Substitutions in a minibinder designed against a Bacillota GNAT family N-acetyltransferase

A phenylalanine on a helix of this acetyltransferase marks the binding site, lying beside a β-strand that the 64-residue starting binder pairs with. All structures and binding effects described here are computed estimates and await experimental confirmation.

Target sequence: MKGVDLLRLFIERTNPKDAEKLWKIQRRAFLDDFKKYQDPMNPYNETLERLKEKIHDFIYYTIYIDELIIGGADIRKKSQTHYRLNRIYIDPTYQNKGYGFNAIKFIEESLPNASIWDLDTPHLSFSNQHLYEKLGYKKVGEHKISEKLTLIDYMKKI

Starting binder: MKEEVKKELKEKMKKASKRRKKMYKKAIEKADKLPDSEIKAPPTIVFIYNAETGEVIVNLFFKT

That phenylalanine is target Phe106, which both binder strands touch. The first strand also pairs with target Leu7, Leu9 and Ile11, while two binder helices cover the target's N-terminal segment and Phe10. Substitutions are always in the binder, and each mutant is compared with the baseline, the best design up to that point.

(1) Arginine 19 to lysine is paired with tyrosine 49 to glutamine. Arg19, in the second helix, forms a salt bridge with target Glu12; Tyr49, in the first strand, makes backbone hydrogen bonds to target Ile11 and Tyr61 and lies against Arg13. Per the calculation, the pair appears to compromise binding. No reliable bound structure emerges, so the cause is unresolved.

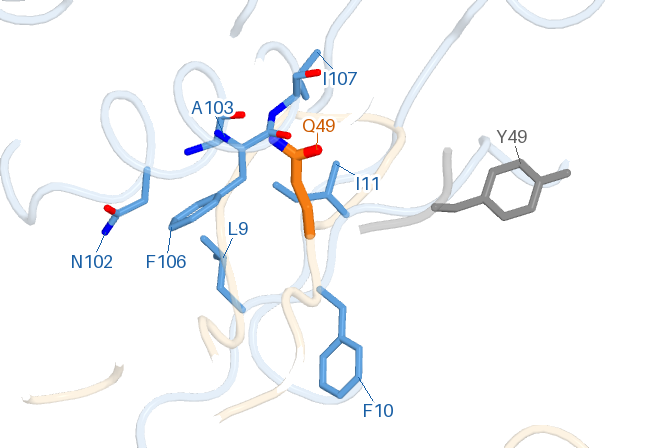
Tyrosine 49 to glutamine, overlaid on the earlier pose near target Phe10, Ile11 and Phe106, with the old side chain gray, the new one orange and target residues blue. Only one of the repeated predictions is pictured each time, with dashes for its possible hydrogen bonds; some don't hold up in repeat predictions, and the text doesn't count them.

(2) This mutant combines lysine 10 to glutamate, at a first-helix position without steady target contact, and phenylalanine 61 to tyrosine, whose second-strand ring rests on target Phe106. Per the model, it probably enhances recognition of the target, and it becomes the baseline. Tyr61 keeps the ring contact, reaches target Lys105 and hydrogen-bonds to Glu109. Glu10 stays off the interface, making the added hydroxyl the likelier, though not isolated, cause.

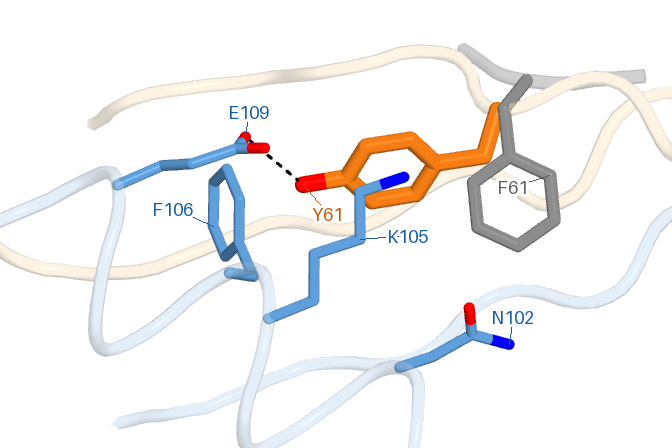
Phenylalanine 61 to tyrosine beside target Lys105, Phe106 and Glu109.

(3) Glutamate 8 to glutamine and proline 43 to aspartate accompany tyrosine 61 to phenylalanine. Helical Glu8 touches target Val4 and Leu6, loop residue Pro43 touches Leu6, and Tyr61 bonds to target Glu109. Here predicted binding falls sharply. The binder cannot be placed with confidence; losing the hydroxyl and putting a charge beside a leucine could both contribute.

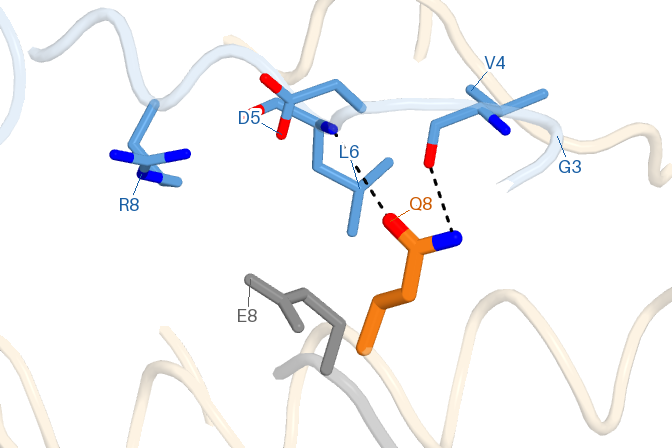
Glutamate 8 to glutamine near target Val4, Asp5 and Leu6.

(4) Methionine 23 to isoleucine alters a second-helix contact with target Phe10, and tyrosine 49 to arginine alters a residue now meeting target Ile11 and Glu12. The calculation suggests that binding is compromised. Ile23 still touches Phe10, whereas Arg49 has a backbone bond to target Tyr61 but none to Ile11, which may mean that the strand pairing frays.

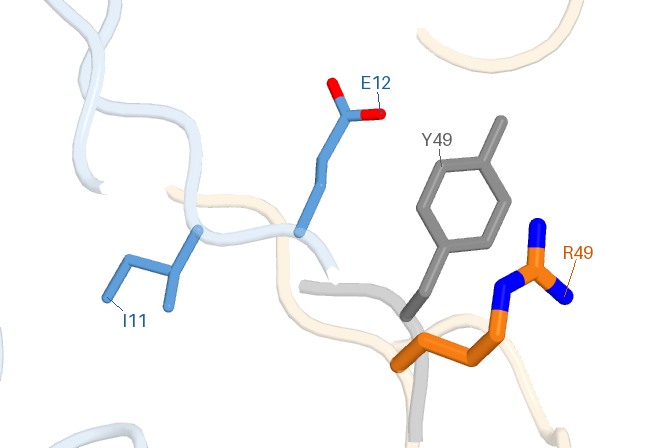
Tyrosine 49 to arginine near target Ile11 and Glu12.

(5) Arginine 20 to phenylalanine comes with isoleucine 45 to phenylalanine. Arg20, in the second helix, lies on target Phe10, forms salt bridges with Glu12 and Glu67, and bonds to the Asp66 backbone; Ile45 pairs with target Leu7 and Leu9. In the model, recognition is probably impaired. Phe20 packs against target Phe10, Tyr64, Asp66 and Glu67 without those polar bonds, and Phe45 loses the bond to Leu9. Extra packing seems a poor exchange for charge complementarity and backbone pairing.

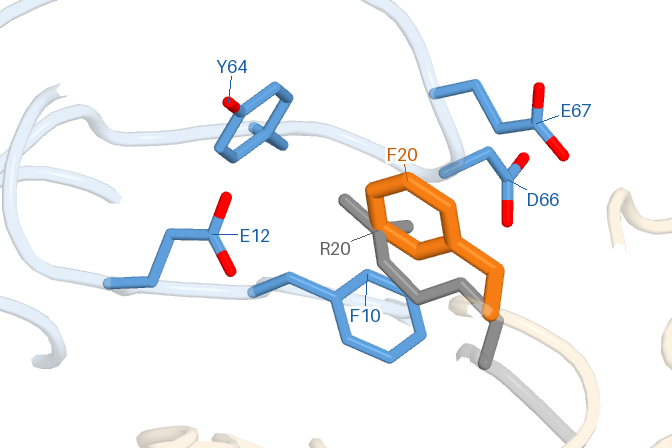
Arginine 20 to phenylalanine among target Phe10, Glu12, Tyr64, Asp66 and Glu67.

(6) The substitutions are glutamate 8 to tyrosine, arginine 20 to lysine and tyrosine 49 to histidine, at contacts with target Val4 and Leu6, the acidic patch, and Ile11, respectively. Here binding is predicted to drop steeply. No dependable pose results. Lysine keeps the charge but offers fewer hydrogen-bond donors than arginine, one possible factor among several.

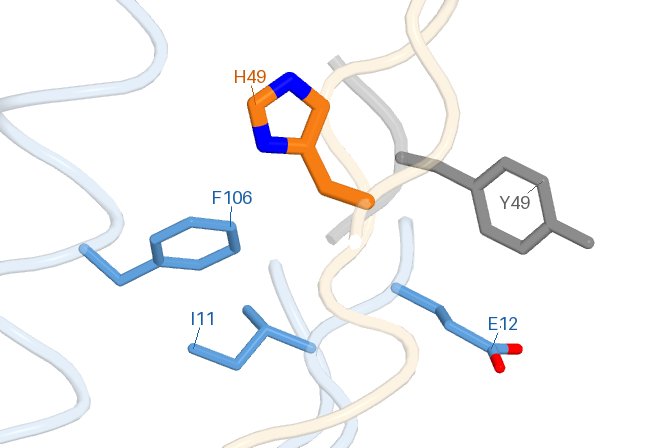
Tyrosine 49 to histidine, overlaid on the earlier pose near target Ile11 and Glu12.

(7) Arginine 20 to glutamate and tyrosine 24 to arginine both fall in the second helix, where Arg20 bridges target Glu12 and Glu67 and Tyr24 rests on target Arg8 and Phe10. Per the calculation, they appear to compromise binding severely. The binder's placement is uncertain, but each new side chain would face its own charge on the target, so repulsion is plausible.

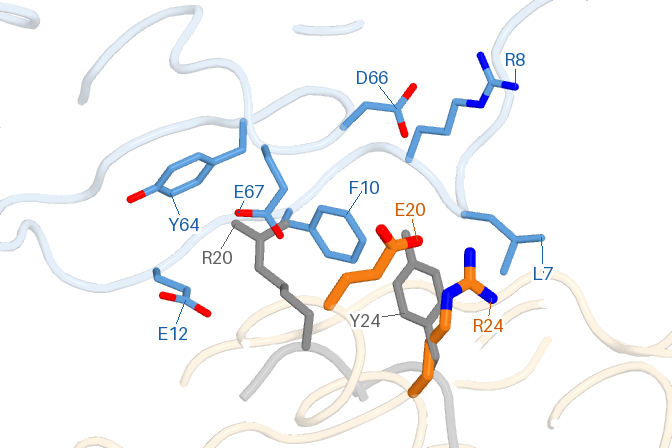
Arginine 20 to glutamate and tyrosine 24 to arginine near target Arg8, Phe10, Glu12 and Glu67.

(8) Leucine 9 to lysine, isoleucine 45 to valine and tyrosine 49 to methionine change a first-helix contact with target Leu6 and both ends of the paired strand. Per the model, recognition is probably much impaired. No convincing complex forms. A charge against target Leu6 is one suspect, although the three effects cannot be separated.

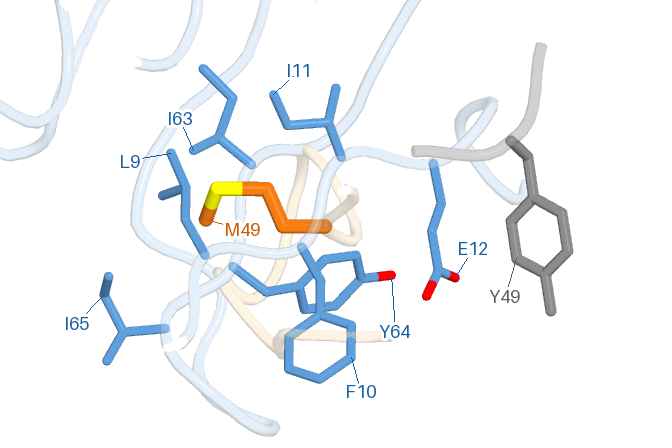
Tyrosine 49 to methionine, overlaid on the earlier pose near target Phe10, Ile11 and Glu12.

(9) Phenylalanine 47 to aspartate is combined with glutamate 52 to aspartate. Phe47 pairs with target Leu9 and Ile11 and packs against Phe10; loop residue Glu52 forms a salt bridge with target Lys77. Here predicted binding is lowered, and the pose is unreliable. Aspartate suits neither β-strands nor aromatic packing, and at position 52 it may be too short for the bridge.

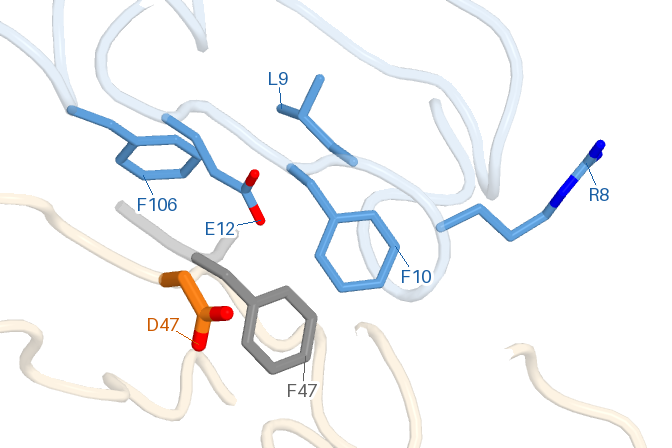
Phenylalanine 47 to aspartate near target Leu9, Phe10 and Glu12.

(10) Proline 43 to glutamine and tyrosine 49 to leucine replace residues touching target Leu6 and Ile11, respectively. By calculation, binding appears to suffer. Gln43 gains a backbone bond to target Leu7 but leaves Leu6, Leu49 only grazes Ile11, and binder Asn50 loses its bond to target Ser110. The interface may be loosening at both ends of the strand.

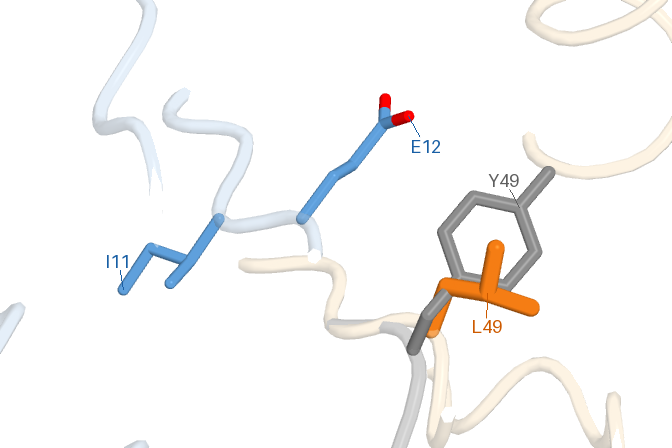
Tyrosine 49 to leucine near target Ile11 and Glu12.

(11) This mutant carries isoleucine 45 to valine, isoleucine 57 to methionine and valine 58 to alanine. Ile45 pairs with target Leu7 and Leu9; in the second strand, Ile57 contacts target Phe106 and Ser110, and Val58 brushes Phe106. Per the model, recognition is probably greatly enhanced, and all three enter the baseline. Their contacts are essentially unchanged, while binder Met23 gains target Glu12 and binder Glu52 gains target Ile59 and Tyr83. The sheet may seat better, but the contacts do not explain so large an effect.

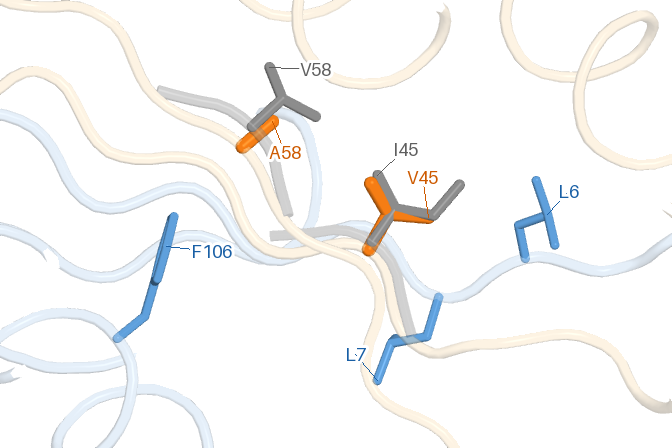
Isoleucine 45 to valine and valine 58 to alanine with target Leu6, Leu7 and Phe106.

(12) Lysine 7 to valine, at a first-helix contact with target Met1, is joined by threonine 64 to valine, at a terminus with no steady contact. Here predicted binding rises, and both are carried forward. Val7 touches target Met1 and Gly3, and binder Glu4 gains a backbone bond to target Val4. A compact nonpolar residue may help the target's N-terminus settle, although Val64 could also contribute.

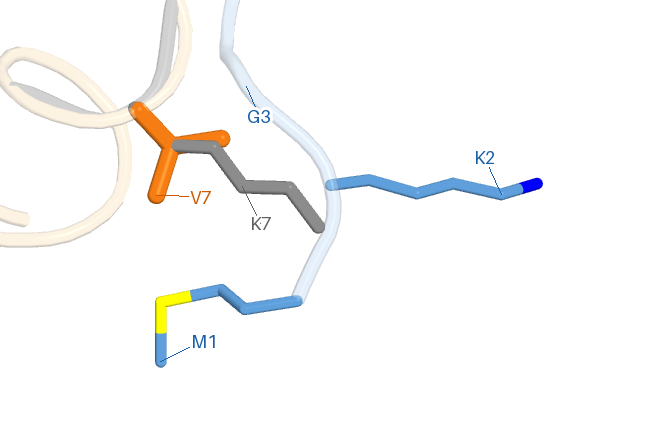
Lysine 7 to valine near target Met1, Lys2 and Gly3.

(13) Valine 46 to alanine and isoleucine 48 to methionine affect the first strand, where Val46 touches target Leu9 and Phe106 and Ile48 sits among target Ile11, Tyr61, Phe106, Ile107 and Ser110. Per the calculation, the pair appears to weaken binding. Both keep their partners, so contacts say little; losing two β-branched residues may leave a less rigid strand and a looser fit.

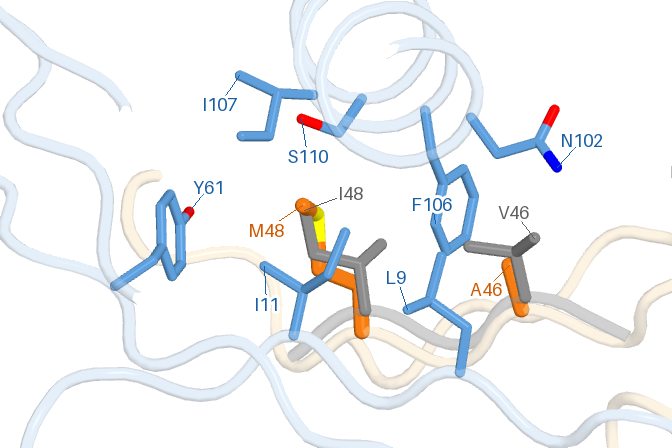
Valine 46 to alanine and isoleucine 48 to methionine with target Leu9, Ile11, Phe106 and Ile107.

(14) Proline 43 to aspartate, at the contact with target Leu6, is paired with isoleucine 48 to methionine, in the pocket beside target Phe106. In the model, recognition probably deteriorates markedly. Met48 keeps its neighbors, but Asp43 trades Leu6 for a backbone bond to target Leu7, and the first helix loses contacts with target Met1. Removing the proline may unsettle this end of the interface.

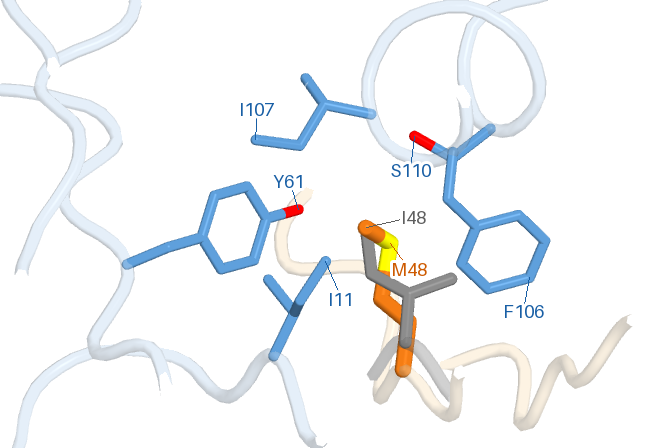
Isoleucine 48 to methionine among target Ile11, Tyr61, Phe106, Ile107 and Ser110.

(15) Alanine 31 to leucine, away from the target in the second helix, accompanies asparagine 59 to serine. Asn59, in the second strand, touches target Phe106 and hydrogen-bonds to Glu109. Here binding is predicted to fall substantially. Ser59 retains Phe106 but loses the bond, presumably being too short; Leu31 makes no steady target contact but might disturb the binder's fold.

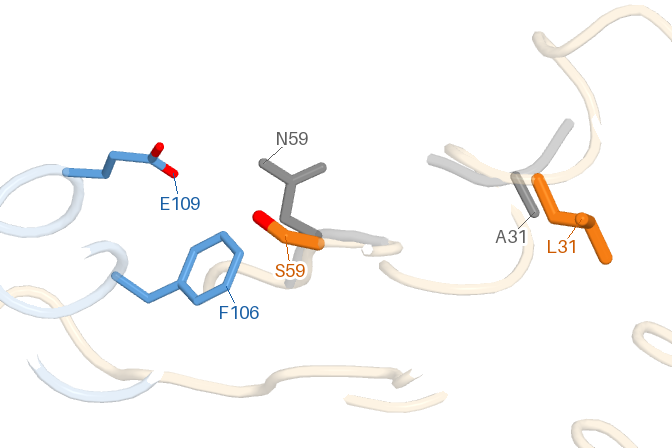
Asparagine 59 to serine and alanine 31 to leucine, with target Phe106 and Glu109.

(16) The substitutions are lysine 12 to leucine, proline 43 to aspartate and phenylalanine 47 to methionine. First-helix Lys12 lies against the like-charged target Arg8, Pro43 touches target Leu6, and Phe47 covers Arg8 and Phe10 from the paired strand. Binding appears badly compromised in the calculation. The binder adopts a different pose, with Met47 against target Leu9 and Asn102 and no longer bonded to Ile11. Any relief of repulsion by Leu12 seems outweighed by the disrupted pairing.

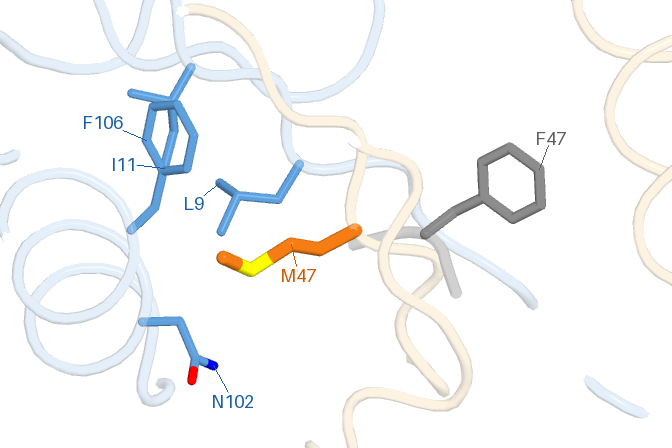
Phenylalanine 47 to methionine near target Leu9, Asn102 and Phe106, with the old binder overlaid on the new pose.

(17) Arginine 19 to lysine, proline 43 to aspartate and valine 46 to alanine alter contacts with target Glu12, Leu6, and Leu9 and Phe106, respectively. Per the model, recognition is probably strongly impaired. Lys19 keeps the salt bridge and Ala46 its partners, while Asp43 again leaves Leu6 and the first helix loses N-terminal contacts. The resemblance to mutant 14 casts suspicion on Asp43.

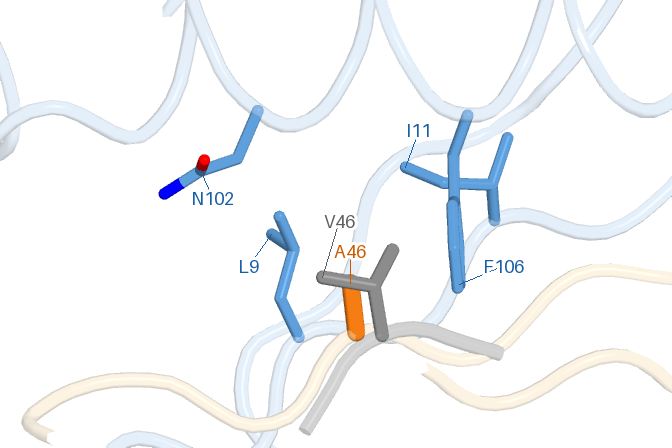
Valine 46 to alanine near target Leu9, Ile11 and Phe106.

(18) Proline 42 to valine changes a loop contact with target Val4, and asparagine 59 to serine changes a hydrogen-bond partner of target Glu109. Here predicted binding drops heavily, and no trustworthy pose is obtained. Ser59 is shared with mutant 15, consistent with a role for that bond, though a more flexible loop may also matter.

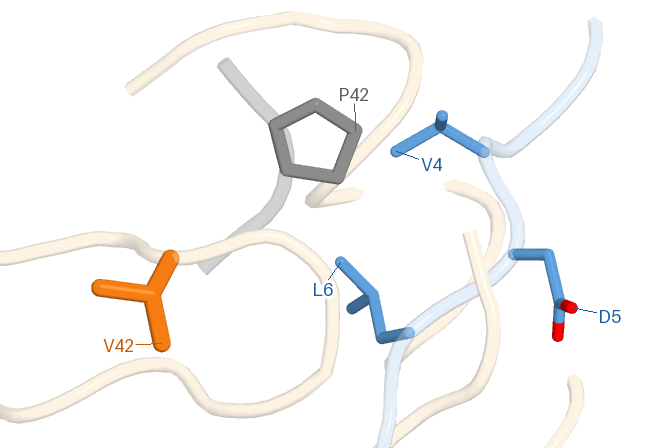
Proline 42 to valine, overlaid on the earlier pose near target Val4, Asp5 and Leu6.

The best design is mutant 12, which includes the substitutions of mutants 2 and 11. It is predicted to bind far better than the starting design, with a confidently modelled interface.

Final binder: MKEEVKVELEEKMKKASKRRKKMYKKAIEKADKLPDSEIKAPPTVVFIYNAETGEVMANLYFKV

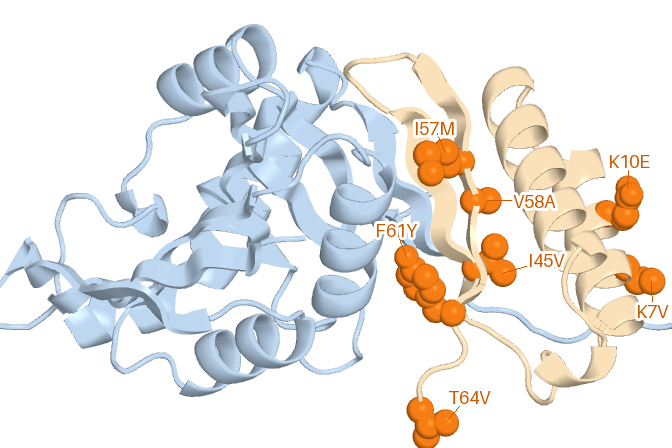
The final complex, with the target pale blue, the binder pale orange and side chains that differ from the start as orange spheres.

The predictions favor a binder strand paired with target Leu7, Leu9 and Ile11, carrying β-branched residues at binder positions 45, 46 and 48 and aromatic rings at 47 and 49. Around target Phe106 they favor nonpolar packing, with binder Asn59 and Tyr61 donating hydrogen bonds to target Glu109. Binder Arg19 and Arg20 suit the acidic patch of target Glu12 and Glu67, and binder Glu52 suits target Lys77. The target's N-terminal segment appears to prefer nonpolar partners such as binder Val7, Leu9, Pro42 and Pro43. Since every mutant combines substitutions, these individual preferences are inferred. The predictions argue against charges beside target Leu6, like charges across the second helix's contacts, a shorter side chain at binder position 59, and changes that fray the paired strand.